Recognizing a charged cupin surface with a nanobody

A surface of strands and loops, rich in both kinds of charge, poses a hard chemical problem. A binder must replace the water around each polar group it buries while finding enough nonpolar surface to pack against. The target here is an (S)-ureidoglycine aminohydrolase cupin domain-containing protein from Pseudomonadota, and the binder is a nanobody. All structures are computational predictions, and all outcomes come from scoring their interfaces, not from experiment.

Target sequence: MTDFQTFAHLASIDLGEPEPKPTSISGDQFEASTTLWTSPDGALEVGVWECTPGRFTASRETNSETCHIVSGRVSLHGPDGRSEDVGPGEMLVLPKGWKGEWTIHEKTRKLYILHFEA

Starting nanobody: QLQLVESGGGLVQPGGSLRLSCEASGFTFPIILMGWYRQAPGKQRELVAYIRIEGFTDYADSVKGRFTISRDNAKNTVYLQMNSLRPEDTAIYYCAKDGDDPDTDVFDYWGKGTPVTVSS

Predicted structure:
């Protein structure tokens, strides 16, 4: 089918039961997410994610991540020691191969797009 | 009783072929992303190929055109067809699955591995 889809209320959609974040390094973080859409071939995945304050490690081995911060505030910590804050209405890109850390300053919700590159 | 069980490894001459299999059991299905890693003696583990449940695949540059990953979702099994094998393909081959964490792409569960030796 070649028609559009829409997803409303990203800031408040139900993400299900929060679970402990496996990669957290600073404390007891909890996360939840839901997939909104996956392209027919699986190259693109779109969803919403939420996480509680703390710091965690992250890597993008098979894909890149593009995301828009819906609410909250984060800092990204790159492998070269650079850090940048990203807040509501702003976006970030983590290219395939990226390794680093996130700090979640307040409960943060993001819309994410994962791109699996061939 | 979560398991990833590899099979199909062995000794083969350069230019030969092998087909590896990985059967998954005990996981909450479906498993969205599975892959094959290999580790040669003294080297770091490297991603060889991966496949998503929708059929998307990708390969390390060193194996493109020679290896083909596929899956049979009804059998919860992933395959790696390895053709035109070279001595540098000698390694222990591991099946792995990605964790379900969308913000961190980490393969979080691994099989025991199946050895592949390519030599005359």
């Amino acid at each position: 089918m070649t028609d559009f889809q829409t997803f409303a209320h990203l800031a408040s959609i139900d993400l299900g039961e929060p679970e402990p974040k496996p990669t957290s390094i600073s404390g007891d973080q909890f996360e939840a997410s839901t997939t909104l859409w996956t392209s027919p071939d699986g190259a693109l995945e779109v969803g919403v994610w939420e996480c509680t304050p703390g710091r965690f490690t992250a890597s993008r081995e098979t894909n890149s991540e593009t995301c828009h911060i819906v609410s909250g505030r984060v800092s990204l910590h790159g492998p070269d020691g650079r850090s940048e804050d990203v807040g509501p209405g702003e976006m970030l890109v983590l290219p395939k191969g990226w390794k680093g850390e996130w700090t979640i300053h307040e409960k943060t919700r993001k819309l994410y797009i994962l791109h699996f590159e061939a | 009783q979560l398991q990833l069980v590899e099979s199909g490894g062995g000794l083969v001459q350069p230019g030969g072929s092998l087909r590896l299999s990985c059967e998954a059991s005990g996981f909450t299905f479906p498993i969205i992303l599975m892959g094959w890693y290999r580790q040669a003696p003294g080297k770091q583990r490297e991603l060889v190929a991966y496949i998503r449940i929708e059929g998307f695949t990708d390969y390390a540059d060193s194996v493109k055109g020679r290896f083909t990953i596929s899956r049979d979702n009804a059998k919860n099994t992933v395959y790696l067809q390895m053709n035109s094998l070279r001595p540098e393909d000698t390694a222990i081959y591991y099946c792995a699955k990605d964790g379900d964490d969308p913000d961190t792409d980490v393969f979080d569960y691994w099989g025991k591995g199946t050895p592949v030796t390519v030599s005359s």

Each round mutates the parent, the best design so far, which stays in place unless outperformed. Mutated positions always belong to the nanobody.

The first round pairs L33I in CDR1 with D103Q in CDR3. L33 rests against target F116, while D103 forms a salt bridge with target K21 and hydrogen-bonds to target W49. The variant is a far poorer predicted binder, with no reliable bound arrangement. Losing the charge may contribute, but the two mutations are not separated.

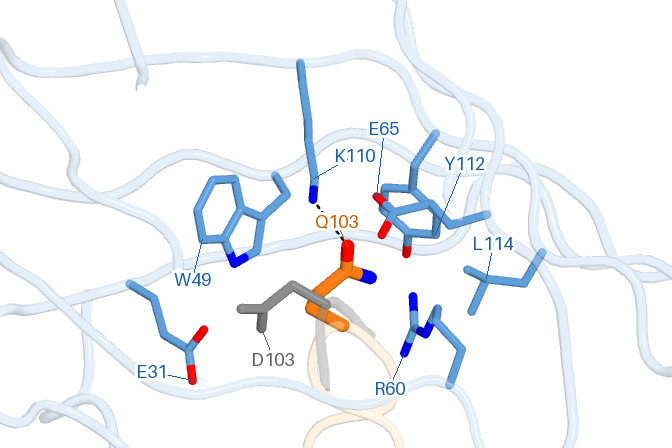
D103Q is shown with target W49, R60 and K110, the old side chain in gray, the new in orange and target residues in blue. Here and below, any dashes link polar atoms that lie close in one sampled model; the text counts only contacts that most of the models share.

Next come E54I, T104Y and D105M. E54, in CDR2, touches target T38, D41 and G42; T104 lies against target T23 and A58; and D105 hydrogen-bonds along target S59 to N63. The combination is predicted to be severely damaging, and no convincing complex forms. The larger CDR3 side chains may fit this polar stretch badly.

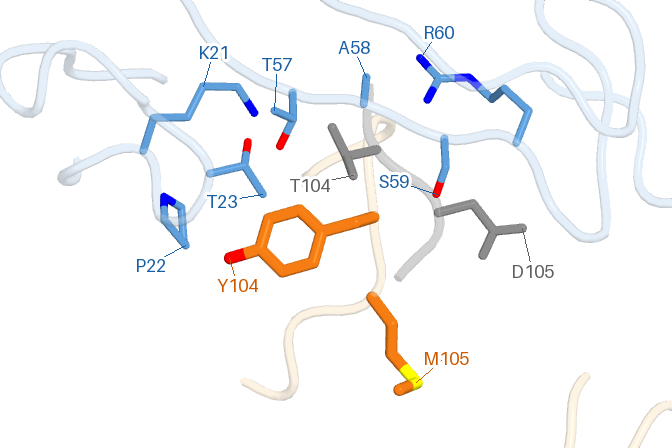
T104Y and D105M are shown with target T23, A58 and S59.

The third round combines R52S, E54R and D105W. Alongside those E54 and D105 contacts, R52 in CDR2 pairs with target E45, hydrogen-bonds to the target G42 backbone and touches target F116. The design is far inferior by the score. Its placement is uncertain, so contacts cannot apportion the loss.

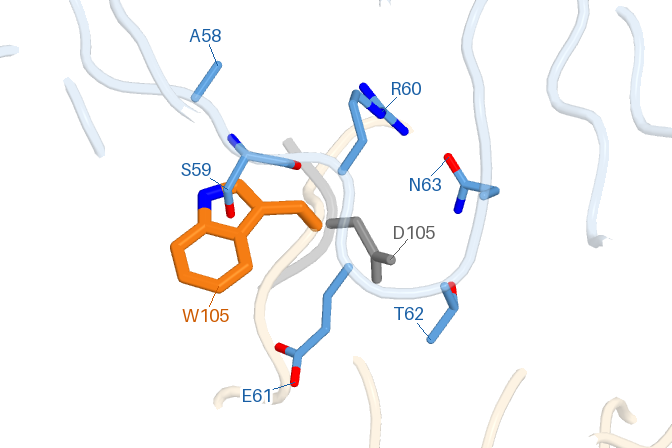
D105W, overlaid on the parent's pose, is shown with target A58 to N63.

L33I is then paired with T104N. L33 touches target F116, and T104 hydrogen-bonds to the target T57 backbone. This variant outperforms the parent in silico, and both mutations are carried forward. I33 keeps its contact, while N104 bonds to the target S59 backbone instead, perhaps a better match for its longer amide. The result also casts suspicion on D103Q in the first round.

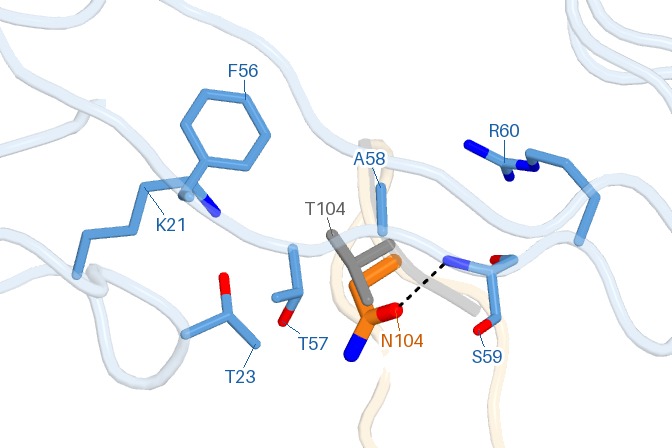
T104N is shown with target T23, T57 and S59.

R52S alone replaces the arginine that meets target G42, E45 and F116. It is predicted to destabilize the complex greatly, leaving no dependable binding mode. Serine probably lacks both the reach and the charge to engage target E45.

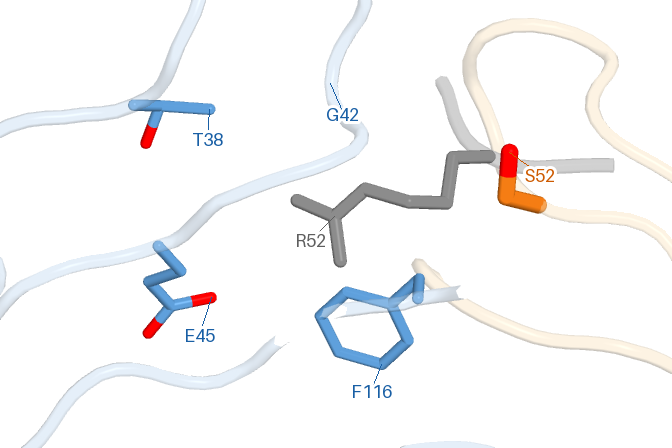
R52S is shown with target G42, E45 and F116.

The sixth round makes Y50R and D58S in CDR2. Y50 packs against target T62 and F116 and bonds to the T62 backbone, while D58 pairs with target K96. The result is a poorer predicted binder. R50 still reaches target T62 but leaves F116, and S58 loses the salt bridge. The missing aromatic contact is one plausible cause.

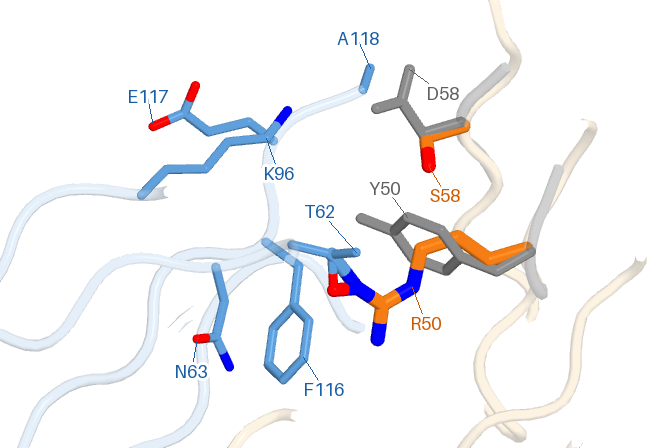
Y50R and D58S are shown with target T62, K96 and F116.

I33M, D58Y and D105G follow. I33 touches target F116, D58 meets target K96 and A118, and D105 bonds along target S59 to N63. Together they are predicted to be advantageous, giving a new parent. M33 spans target T62 and F116, Y58 lies on target A118 without the salt bridge, and G105 retains backbone hydrogen bonds. Better packing may outweigh the lost aspartate bonds.

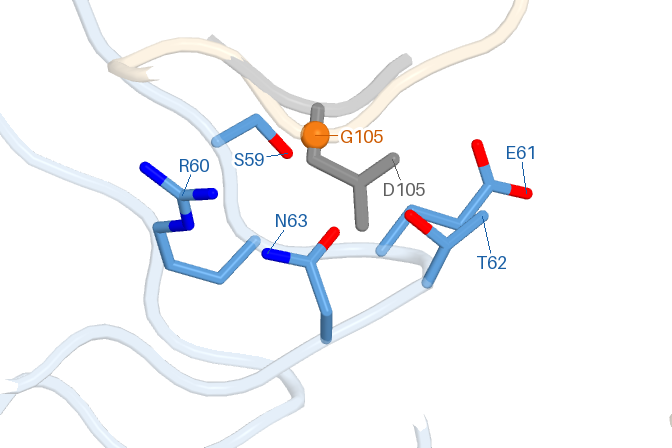
D105G is shown with target S59 to N63.

The eighth round brings E54T, F56H and N104E. E54 touches target T38 and G42, N104 bonds to target S59, and nanobody F56 sits between target G42 and A43 on one side and F116 to A118 on the other. In silico, the variant underperforms badly. T54 only grazes the target, although H56 and E104 stay engaged. Contacts from nanobody M33, R52 and Y58 also lapse, suggesting that the whole patch loosens.

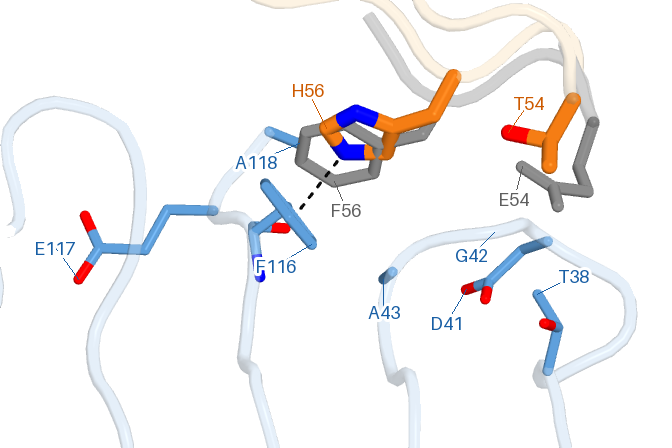
F56H and E54T are shown with target T38, G42 and F116.

D103N and G105D come next. D103 pairs with target K21, and G105 bonds to target S59, E61 and T62 through its backbone. By the score, the variant is about level with the parent, which stays. N103 trades the salt bridge for a hydrogen bond to target K110, while D105 restores side-chain bonds to target E61, T62 and N63. A loss and a gain may cancel.

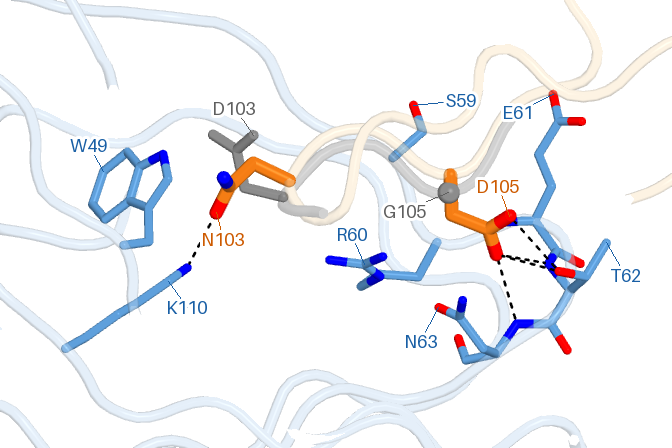
D103N and G105D are shown with target W49, T62, N63 and K110.

G105D alone replaces the same backbone-bonded glycine. It is predicted to stabilize the complex and is carried forward. The carboxylate hydrogen-bonds to the backbone of target E61, T62 and N63 and to the latter two side chains, apparently a well-matched cluster of donors. By comparison, D103N seems costly in the ninth round, and the seventh round's gain seems to come despite its glycine.

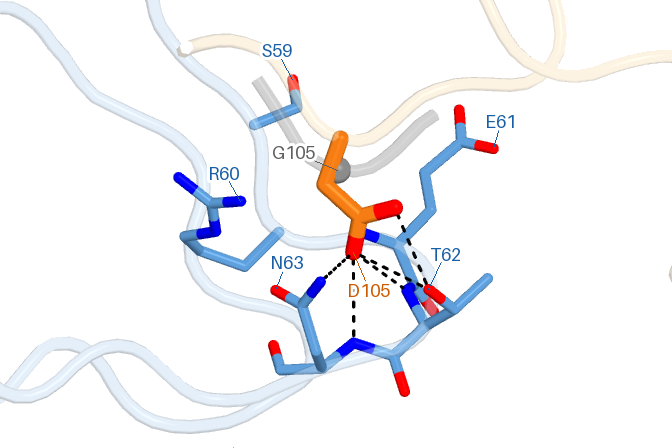
G105D is shown with target S59 to N63.

The eleventh round makes F56R and D101K. F56 lies between target G42 and F116, and D101 in CDR3 pairs with target K21. Predicted binding is far poorer, and the nanobody finds no clear seat. Burying a charge at position 56 or facing lysine with lysine could each be responsible.

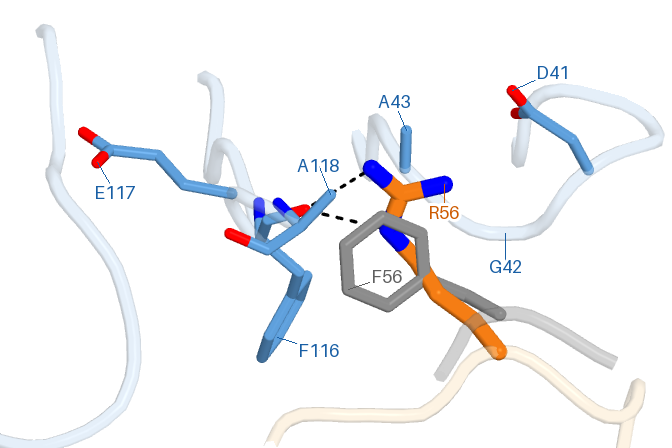
F56R is shown with target G42, A43 and F116.

R52K changes the partner of target G42, E45 and F116. It is predicted to be tolerated, with no real gain, so arginine stays. Lysine keeps the salt bridge, backbone hydrogen bond and packing. Set beside serine, it suggests that a long, positive side chain is what matters.

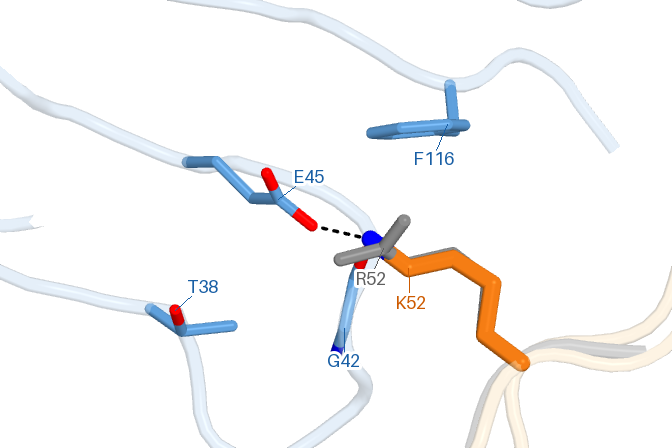
R52K is shown with target G42, E45 and F116.

Y58N is then combined with D98G and V106E in CDR3. Y58 touches target A118, V106 touches target E61, and D98 has no persistent target contact. This design is markedly inferior by the score. N58 bonds to the target E117 backbone and E106 to target S59, so the new contacts do not readily explain it. Lost packing or a more flexible CDR3 might.

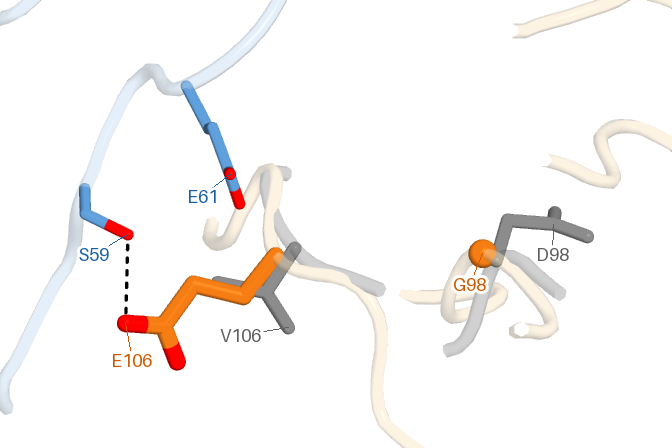
V106E and D98G are shown with target S59 and E61.

E54R alone alters the residue lying against target T38 and G42. It is predicted to be highly damaging. R54 gains a salt bridge to target E45, but nanobody M33 and Y50 both lose target F116. Reaching for a glutamate already paired with nanobody R52 may pull the interface out of register.

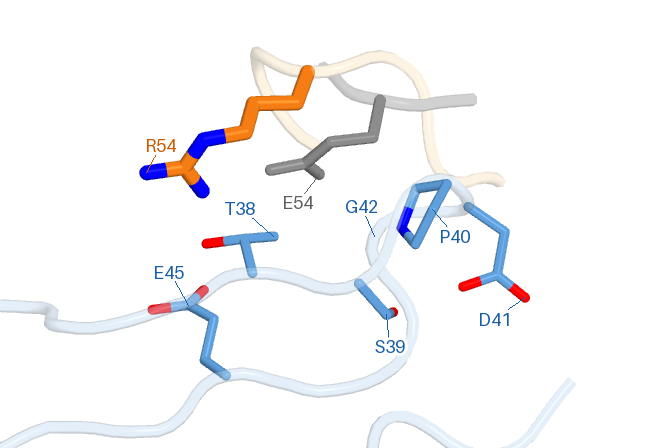
E54R is shown with target T38, G42 and E45.

The fifteenth round joins R52F, N104E and F107W. R52 pairs with target E45, N104 meets target T23 and S59, and F107 in CDR3 rests on target T62. The variant underperforms heavily in silico and cannot be placed reliably. Removing the positive charge at position 52 is a likely contributor, given R52S.

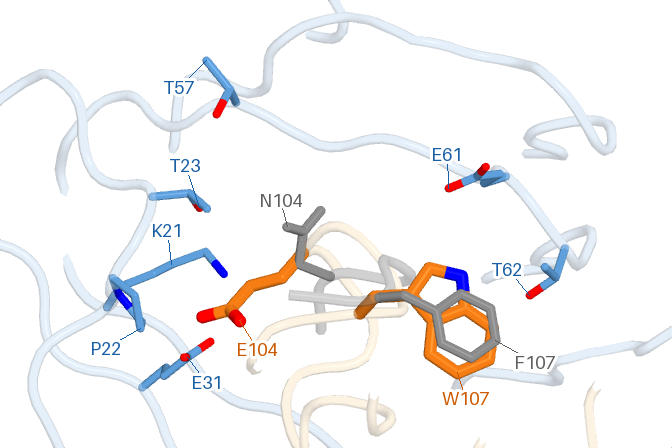
N104E and F107W are shown with target T23, E61 and T62.

F56V alone replaces the ring between target G42, A43 and F116 to A118. A much poorer predicted binder results, without a credible docked structure. Valine is also hydrophobic, so size and flat shape probably matter here.

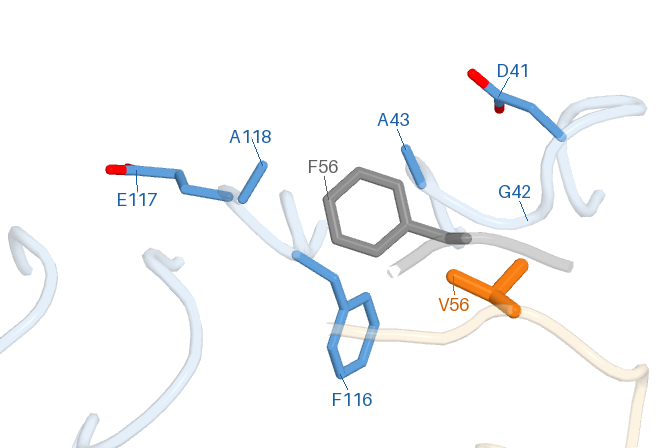
F56V is shown with target G42, A43, F116 and A118.

M33T and V106Q follow. M33 contacts target T62 and F116, and V106 contacts target E61. The pair is predicted to destabilize the complex. T33 makes no lasting contact and Q106 only brushes target S59 and E61, so lost nonpolar packing is a reasonable explanation.

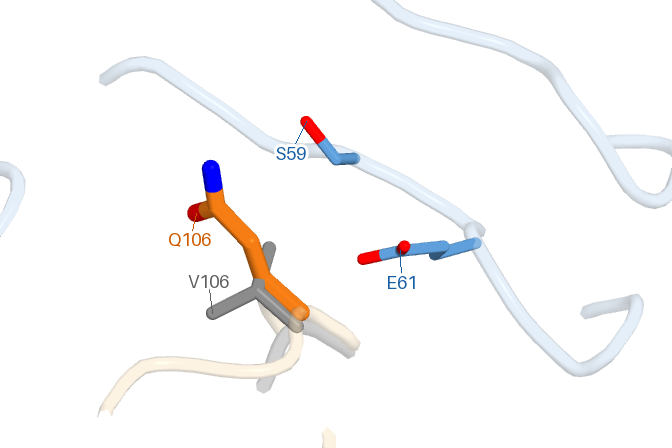
V106Q is shown with target S59 and E61.

The eighteenth round makes Y58R, D103L and D105Y. Y58 touches target A118, D103 pairs with target K21 and K110, and D105 bonds along target S59 to N63. The variant is inferior by the score. R58 approaches the like charge of target K96, L103 packs against target W49, Y112 and L114, and Y105 turns toward target E45 and F116. The new packing apparently fails to repay the lost polar bonds.

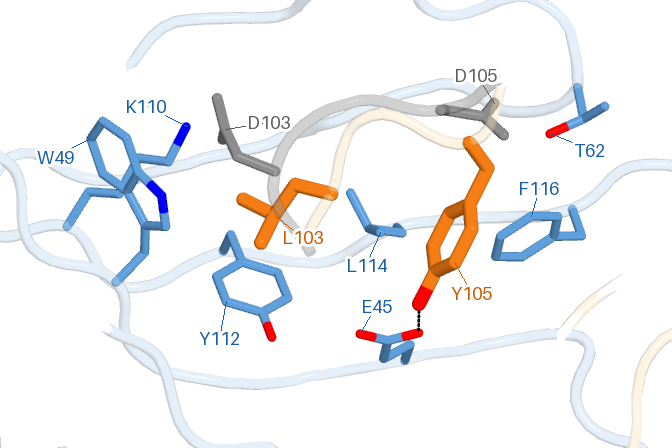
D105Y and D103L are shown with target E45, W49, L114 and F116.

The best design overall comes from the tenth round. It carries L33M, D58Y and T104N relative to the start, and is far superior to it by the score, with a confidently predicted interface.

Final nanobody: QLQLVESGGGLVQPGGSLRLSCEASGFTFPIIMMGWYRQAPGKQRELVAYIRIEGFTYYADSVKGRFTISRDNAKNTVYLQMNSLRPEDTAIYYCAKDGDDPDNDVFDYWGKGTPVTVSS

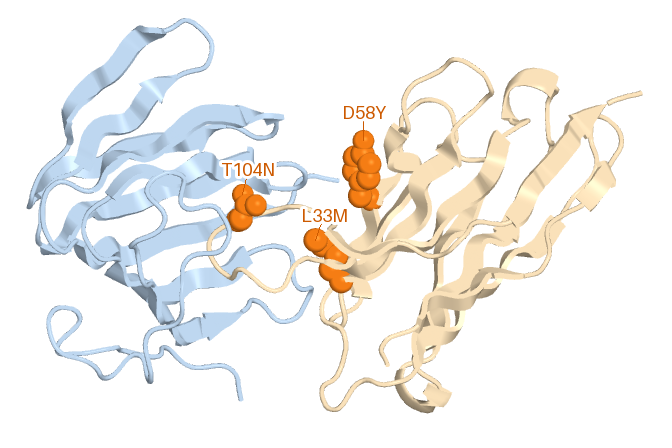
The final complex is shown with the target in pale blue, the nanobody in pale orange and side chains differing from the start as orange spheres.

The predictions favor a binder that holds two patches. Around target F116 and G42, they favor phenylalanine at nanobody position 56 and arginine or lysine at 52 to meet target E45. Methionine at 33 and tyrosines at 50 and 58 complete the packing, though none is tested alone.

In the polar patch, they favor aspartate at nanobody position 105 for the hydrogen-bond donors of target E61 to N63, and aspartate at 103 for target K21 and K110. Nanobody D101, N104 and V106 also appear suitable, on evidence from combined mutations only.

The changes to avoid are a short, neutral residue at 52, a small one at 56, arginine at 54 and, less certainly, bulky residues at 105. An added salt bridge or hydrophobic contact is not expected to help when it displaces interactions that already fit.